# Fitting a nanobody to a polar and hydrophobic helical surface

A site that sets carboxylates and hydroxyls beside aliphatic side chains poses a chemical problem: a binder must bury the hydrocarbon without stranding polar groups away from water. The target here, a putative transcriptional regulator from Bacteroidota, presents such a surface to a nanobody. All the structures and binding effects described are computed, not measured.

Target sequence: MKVNLRDRITIKHKKIASLEDIIISYLSEDPKRTITNKVVRALSGEDDVNKVKKAFQKLRKLEKIVAVNEEASAFDFAYKIKSLTI

Starting nanobody: EVQLLESGGGLVQPGGSLRLSCAASGRTVVLLQTGWFRQAPGKGREFVATIDSVFGRTYYGDSVKGRFTISRDNSKNTAYLQMNSLRAEDTAVYYCAASTRYNPGPFRESDANYWGQGTQVTVSS

In silico complex, binder last:
């Protein structure tokens, strides 16, 4: 069975979009949103936990996200978008 | 809220250059995309260029690609549009726009939360 062109374009677009793009786009819809590794994998179709971890690390280094529970020693960090201070 | 102030418009000869500025001021919000649109008399508003504040990626409309360059100075909360090799068809009111939304690719007019009042660019002999 052949996937129609619309479905193939949609699948290709999702696979080309970076994990960082997915994370920021999701968080940017509402400043109260948080996101975890599991949610990123569900949104992106990526099943490699370490690829998502690296995407979070990159965004943290760029100061675009912050961990919600940084004072806890939890394994499953949640992140939110970092507010821009003028 | 956030206010966007464009500057740098004016009259220039074909082949000339102008640099537009878009300074953001006001209450603290996260601006993730900044860009330029333009509107010539009797035409609809056309996407010109965008830069995001996440990765600094840029996108250009086909009619300006290779001639215009968008950039951003984060320390001044200001975006710039360097317009080179100007042509008569570049004559328009140029609007700065910004968004708190992030979508990769060309800046969507529907995503714009804030708009400047516009600055006139006239390219004429």
């Amino acid at each position: 069975m052949k996937v129609n062109l619309r479905d193939r374009i949609t699948i290709k677009h999702k696979k080309i979009a970076s994990l960082e793009d997915i994370i920021i786009s999701y968080l940017s819809e509402d400043p109260k949103r948080t996101i975890t590794n599991k949610v990123v994998r569900a949104l992106s179709g990526e099943d490699d936990v370490n690829k998502v971890k690296k995407a979070f690390q990159k965004l943290r280094k760029l100061e675009k996200i912050v961990a919600v529970n940084e004072e806890a020693s939890a394994f499953d960090f949640a992140y939110k978008i970092k507010s821009l201070t003028i | 809220e956030v206010q966007l102030l464009e500057s740098g418009g004016g009259l220039v000869q074909p082949g000339g250059s102008l640099r537009l500025s878009c300074a953001a001021s006001g209450r603290t919000v996260v601006l993730l995309q900044t860009g330029w649109f333009r509107q010539a008399p009797g035409k609809g508003r056309e996407f010109v260029a965008t830069i995001d504040s996440v990765f600094g990626r840029t996108y250009y409309g086909d009619s300006v690609k290779g001639r215009f360059t968008i950039s951003r100075d984060n320390s001044k909360n200001t975006a710039y549009l360097q317009m080179n090799s100007l042509r008569a068809e570049d004559t328009a009111v140029y609007y700065c726009a910004a968004s708190t939304r992030y979508n990769p690719g060309p800046f969507r007019e529907s995503d714009a939360n804030y708009w400047g009042q516009g600055t006139q660019v006239t390219v004429s002999s």

Numbering runs sequentially along each chain, and residues are the binder's unless assigned to the target.

In the starting model, CDR1 rests Val30 on target Leu84 and Leu32 on target Ile81. CDR2 supplies hydrophobic contacts through Val54 and Phe55, plus a salt bridge from Arg57 to target Asp21. CDR3 follows the target helix from Asp21 to Glu29.

## The CDR1 rim and the CDR3 helix contacts

With p.Thr28Phe and p.Val29Ile, binding is expected to decrease relative to the starting design. Both original residues graze target Leu84, and Thr28 also brushes target Thr85 and Ile86. Larger hydrophobic groups may fit this rim poorly, but the mutant cannot be placed reliably enough to tell.

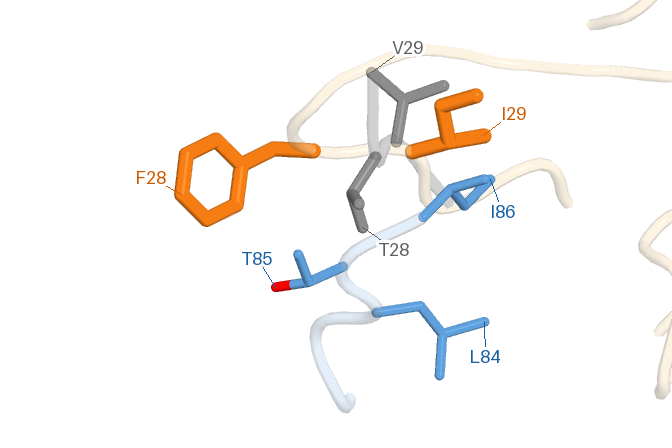
Substitutions p.Val29Ile and p.Thr28Phe appear with old side chains in gray, new ones in orange, and target Leu84, Thr85 and Ile86 in blue. Each close-up shows one of several predicted models, with close polar atoms joined by dashes; the text goes by what most predictions agree on, which may be fewer bonds.

Once p.Thr28Ile, p.Thr100His, p.Arg101Asn and p.Asn103Gln are made, the nanobody is predicted to grip far more loosely than the starting design. Originally, Arg101 forms a salt bridge with target Glu29, and Asn103 hydrogen-bonds to target Ser25. The new contacts are uncertain, although a neutral asparagine cannot replace arginine's charge.

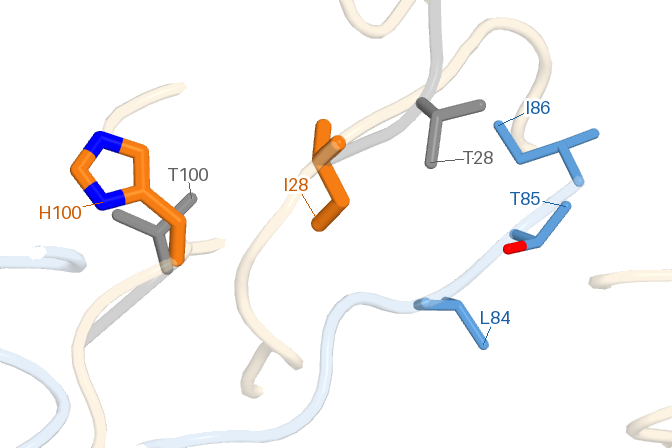
Substitutions p.Thr28Ile and p.Thr100His are laid onto the earlier pose, with target Leu84, Thr85 and Ile86.

Between the starting design and the mutant carrying p.Gly26Ser and p.Arg101Ser, the better predicted binder is the starting design. Gly26 only skims target Ile86, whereas Arg101 pairs with target Glu29. No dependable complex emerges; the missing charge is a plausible cause, as is the loss of glycine's flexibility.

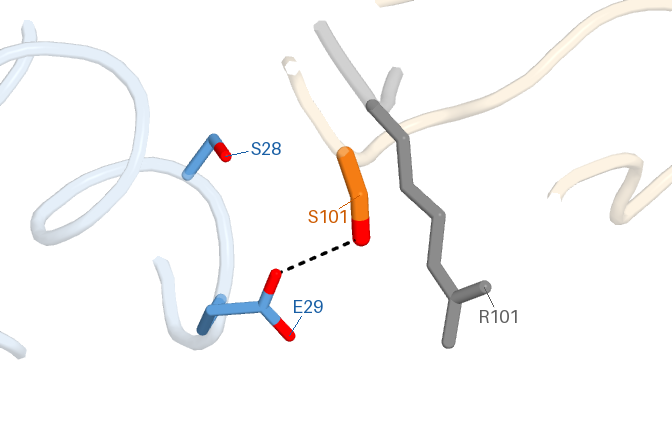
Substitution p.Arg101Ser is shown with target Ser28 and Glu29.

Combining p.Thr28Leu, p.Arg101Gln, p.Tyr102Ser and p.Pro104Lys is expected to reduce binding greatly, so the starting design remains the best design so far. Tyr102 lies against target Asp21, Ile24 and Ser25, hydrogen-bonds to that aspartate, and makes backbone hydrogen bonds with target Ser25 and Ser28. Serine keeps a hydroxyl but lacks the ring's reach and surface. With the mutant's position unresolved, that loss cannot be separated from the other changes.

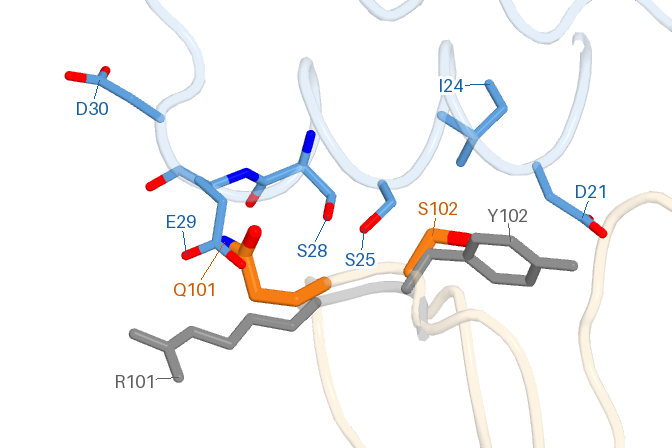
Substitutions p.Tyr102Ser and p.Arg101Gln are superimposed on the earlier pose, with target Asp21, Ile24, Ser25 and Glu29.

## Around target Ile24 and Asp21

With p.Leu32Phe, the nanobody is predicted to hold the target more tightly, and this mutant becomes the best design so far. Leucine packs against target Ile81 alone, while phenylalanine also reaches target Ile24 and Ser28. The broader ring appears to bridge strand and helix, burying more surface without adding a polar group.

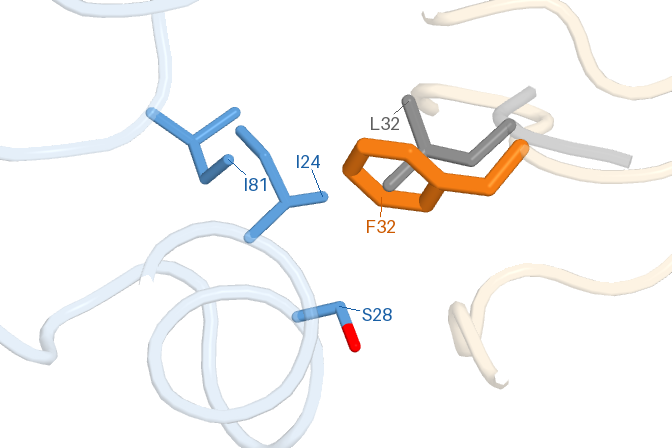
Substitution p.Leu32Phe is shown with target Ile24, Ser28 and Ile81.

Against a mutant bearing p.Val29Leu, p.Tyr102Leu, p.Pro104Glu and p.Pro106Gln, the best design so far is much the better predicted binder. Leucine cannot reproduce the side-chain hydrogen bond from Tyr102 to target Asp21, and glutamate replaces a proline resting on that same carboxylate. Charge repulsion could contribute, but there is no trustworthy arrangement to inspect.

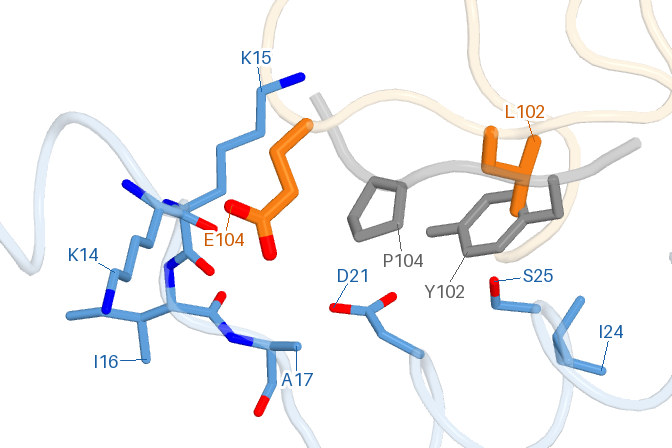
Substitutions p.Tyr102Leu and p.Pro104Glu are laid onto the earlier pose, with target Lys15, Asp21, Ile24 and Ser25.

With p.Val54Thr and p.Pro104Tyr, binding is expected to increase, and both are carried forward. Thr54 keeps valine's contact with target Ile24 and adds target Lys64, a mixed environment that may suit threonine's methyl and hydroxyl. Tyr104 retains target Asp21 and extends to target Lys15, Ile16 and Ala17. Meanwhile, Phe55 trades target Leu62 for Ile24. Either substitution, or both, could supply the gain.

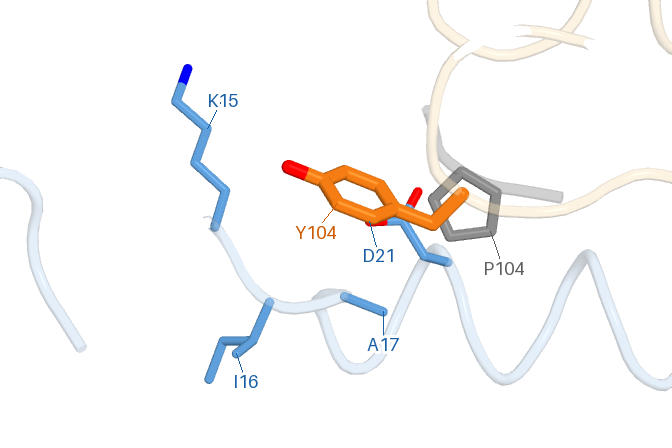
Substitution p.Pro104Tyr is shown with target Lys15, Ile16, Ala17 and Asp21.

Once p.Thr100Val is made, the predicted grip is about as tight as that of the best design so far. Both side chains merely graze target Ser28, suggesting that exchanging hydroxyl for methyl matters little here. Thr100 stays.

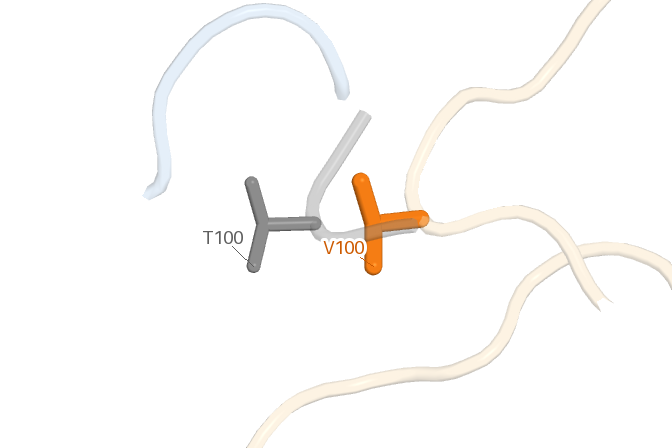
Substitution p.Thr100Val is shown with no target residue close enough to draw.

Of the p.Gly105Glu mutant and the best design so far, the latter is predicted to bind better. Gly105 has no persistent partner, and glutamate only brushes target Thr10. Val30 gains contact with target Leu84, while Phe55 slips from target Ile24 back to Leu62, so the cost may be indirect.

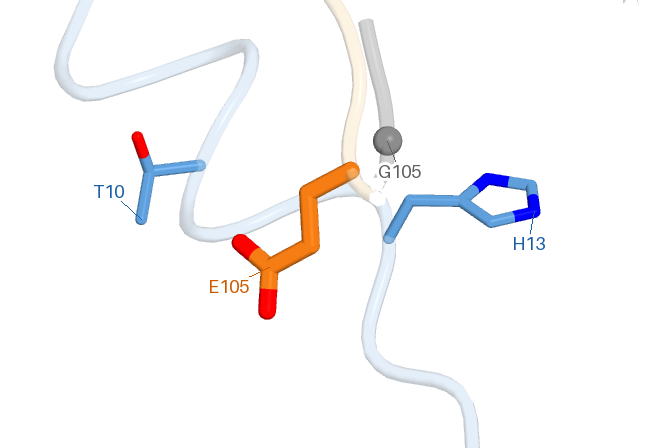
Substitution p.Gly105Glu is shown with target Thr10 and His13, the old binder laid onto the new pose.

With p.Phe55Tyr, binding is expected to fall sharply. Phe55 nestles among target Glu20, Asp21, Ile24 and Leu59, whereas the mutant has no convincing placement. Tyrosine adds only a hydroxyl, which may crowd the pocket or be buried without a suitable partner.

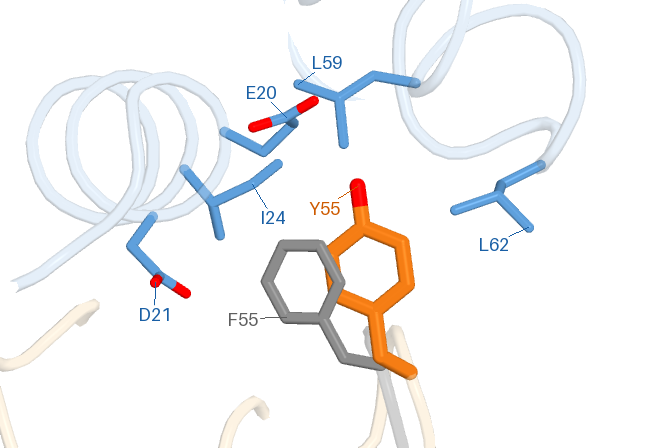
Substitution p.Phe55Tyr is superimposed on the earlier pose, with target Glu20, Asp21, Ile24, Leu59 and Leu62.

## CDR1 and the flank of CDR3

Once p.Gln33Met, p.Tyr104Pro, p.Gly105Glu and p.Phe107Leu are made, the nanobody is predicted to grip more tightly, and all four enter the best design so far. Pro104 keeps only target Asp21 among tyrosine's partners, and the other three positions have no lasting target contact before or after. The contacts do not explain the gain. Glu105, unfavorable alone, may behave differently here or simply be outweighed.

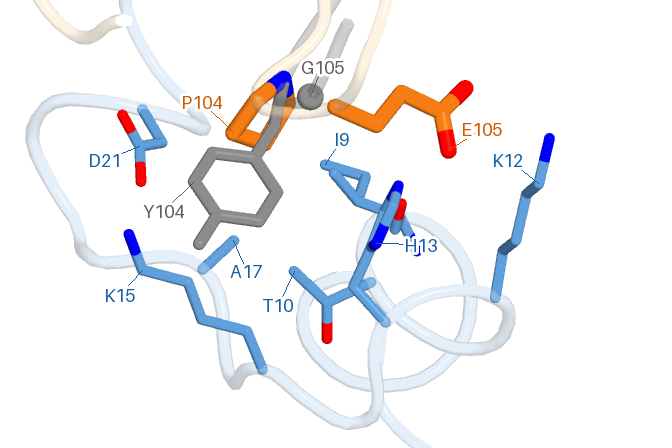
Substitutions p.Tyr104Pro and p.Gly105Glu are shown with target Thr10, His13, Lys15, Ala17 and Asp21.

Between the best design so far and the p.Phe32Leu reversion, prediction favors the former. Leucine still meets target Ser28 and Ile81 but loses target Ile24, while Val30 picks up target Ser83. This supports the inference that the ring's reach to the helix is valuable.

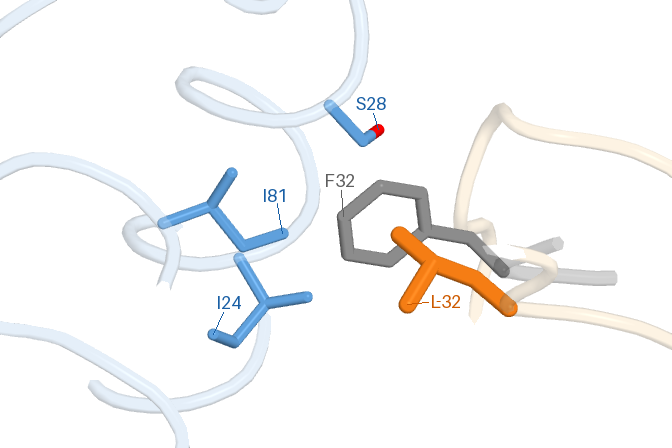
Substitution p.Phe32Leu is shown with target Ile24, Ser28 and Ile81.

When p.Thr28Asn accompanies p.Phe32Leu, binding is again expected to decrease relative to the best design so far. Asn28 gives up threonine's faint contact with target Leu84. As before, Leu32 misses target Ile24 and Val30 gains target Ser83, so the missing ring could account for the decline.

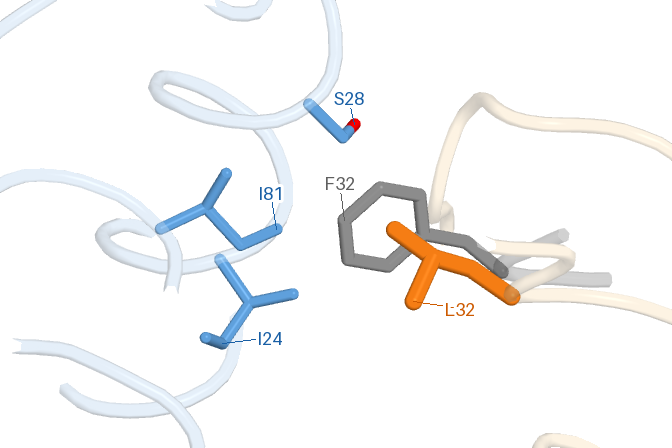
Substitution p.Phe32Leu in the double mutant is shown with target Ile24, Ser28 and Ile81.

## The CDR2 pocket and the adjoining helix

With p.Thr54Val and p.Glu105Pro, the predicted hold is far looser. Valine contacts target Ile24 and Lys64 just as threonine does, and neither residue at 105 steadily meets the target. Phe55, however, loses target Ile24. Proline's backbone constraint or the missing hydroxyl might disturb the loops, but the contacts scarcely explain so large a drop.

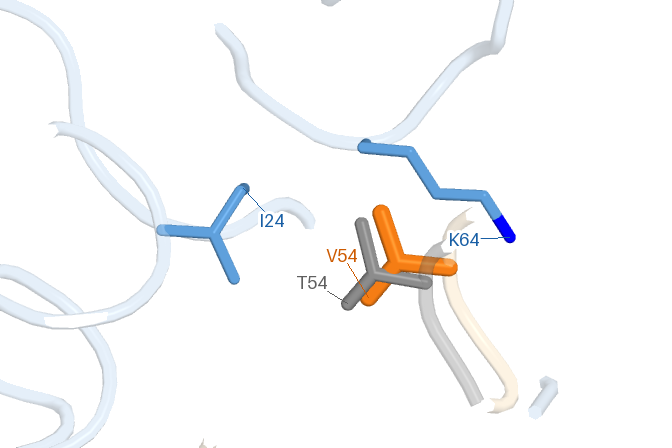
Substitution p.Thr54Val is shown with target Ile24 and Lys64.

Compared with a mutant carrying p.Gly26Leu, p.Ser53Ala, p.Phe55Trp and p.Thr100Pro, the best design so far is predicted to bind far better. Positions 26 and 100 remain peripheral, and Ala53 preserves the backbone hydrogen bond to target Lys64. Trp55 keeps target Glu20 and Leu59, adds target Lys58 and Leu62, and hydrogen-bonds to target Asp21, but leaves target Ile24. The nanobody shifts, and Thr54 exchanges packing against target Lys64 for a backbone hydrogen bond. The bulky indole may force a poorer fit despite its added contacts.

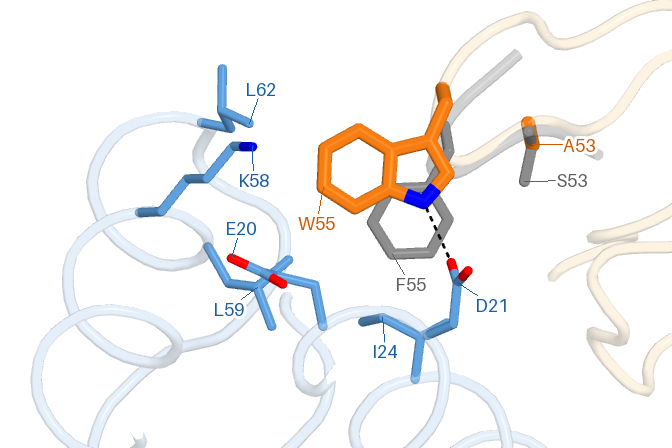
Substitutions p.Phe55Trp and p.Ser53Ala are shown with target Glu20, Asp21, Ile24, Lys58, Leu59 and Leu62.

With p.Thr100Tyr and p.Tyr102Val, binding is expected to weaken greatly. Thr100 only skims target Ser28, while Tyr102 lies along the helix and bonds to target Asp21. The mutant's contacts are unresolved, but a tyrosine two positions away apparently cannot compensate for the ring and hydroxyl that valine lacks.

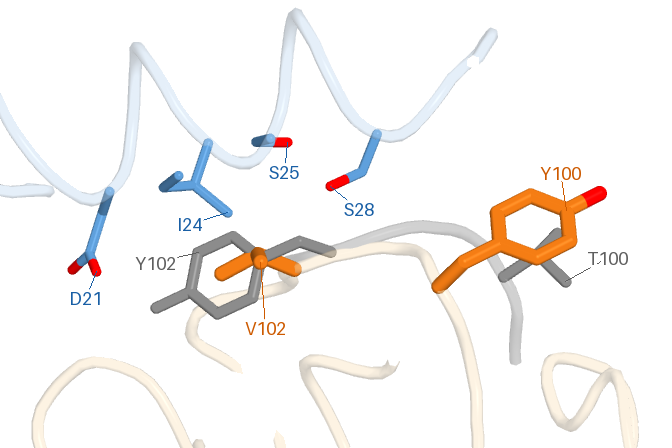
Substitutions p.Tyr102Val and p.Thr100Tyr are shown with target Asp21, Ile24, Ser25 and Ser28.

Once p.Ser53Asp, p.Thr54Leu, p.Phe55His and p.Tyr102Leu are made, the predicted grip is far looser, and the best design so far stands. Ser53 bonds through the backbone to target Lys64, and the other three original residues all cover target Ile24. Replacing them together probably disrupts this cluster, although no reliable complex shows how.

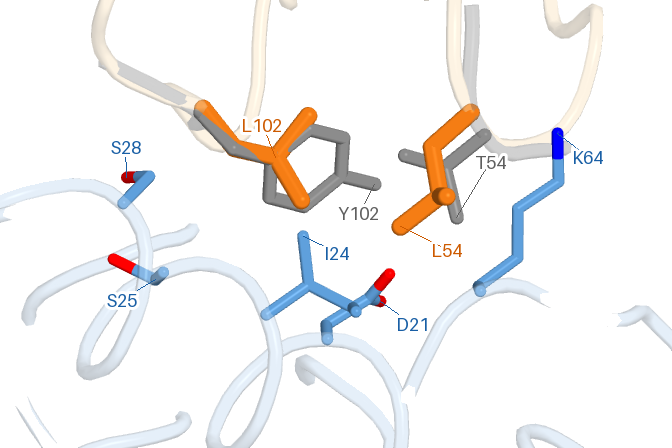
Substitutions p.Tyr102Leu and p.Thr54Leu are laid onto the earlier pose, with target Asp21, Ile24, Ser25, Ser28 and Lys64.

## The whole interface

The best design overall carries p.Leu32Phe, p.Gln33Met, p.Val54Thr, p.Gly105Glu and p.Phe107Leu. It is predicted to bind far better than the starting nanobody, with moderate confidence in the modelled interface.

Final sequence: EVQLLESGGGLVQPGGSLRLSCAASGRTVVLFMTGWFRQAPGKGREFVATIDSTFGRTYYGDSVKGRFTISRDNSKNTAYLQMNSLRAEDTAVYYCAASTRYNPEPLRESDANYWGQGTQVTVSS

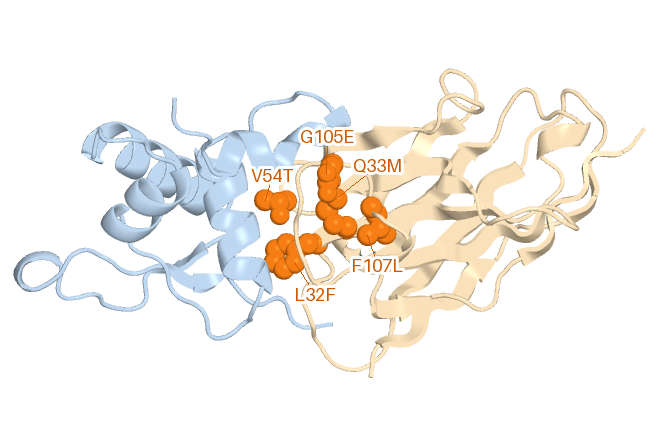
The final complex shows the target in pale blue, the binder in pale orange, and side chains that differ from the start as orange spheres.

The predictions favor a binder that surrounds target Ile24 from all three loops. Phe32 spans helix and strand, Phe55 reaches toward target Leu59, and Tyr102 combines aromatic packing with a hydrogen bond to target Asp21. A small, branched Thr54 fits beside target Lys64, although its benefit is never isolated. Around this core, Arg57 and Arg101 provide positive charges for target Asp21 and Glu29. Met33, Glu105 and Leu107 are favored only as a group with Pro104, without an evident contact explanation.

The predictions disfavor shrinking Phe32 to leucine and adding a hydroxyl to Phe55. They also disfavor every combination tried that replaces Phe55, Arg101 or Tyr102, and give no support to extra bulk at the CDR1 rim.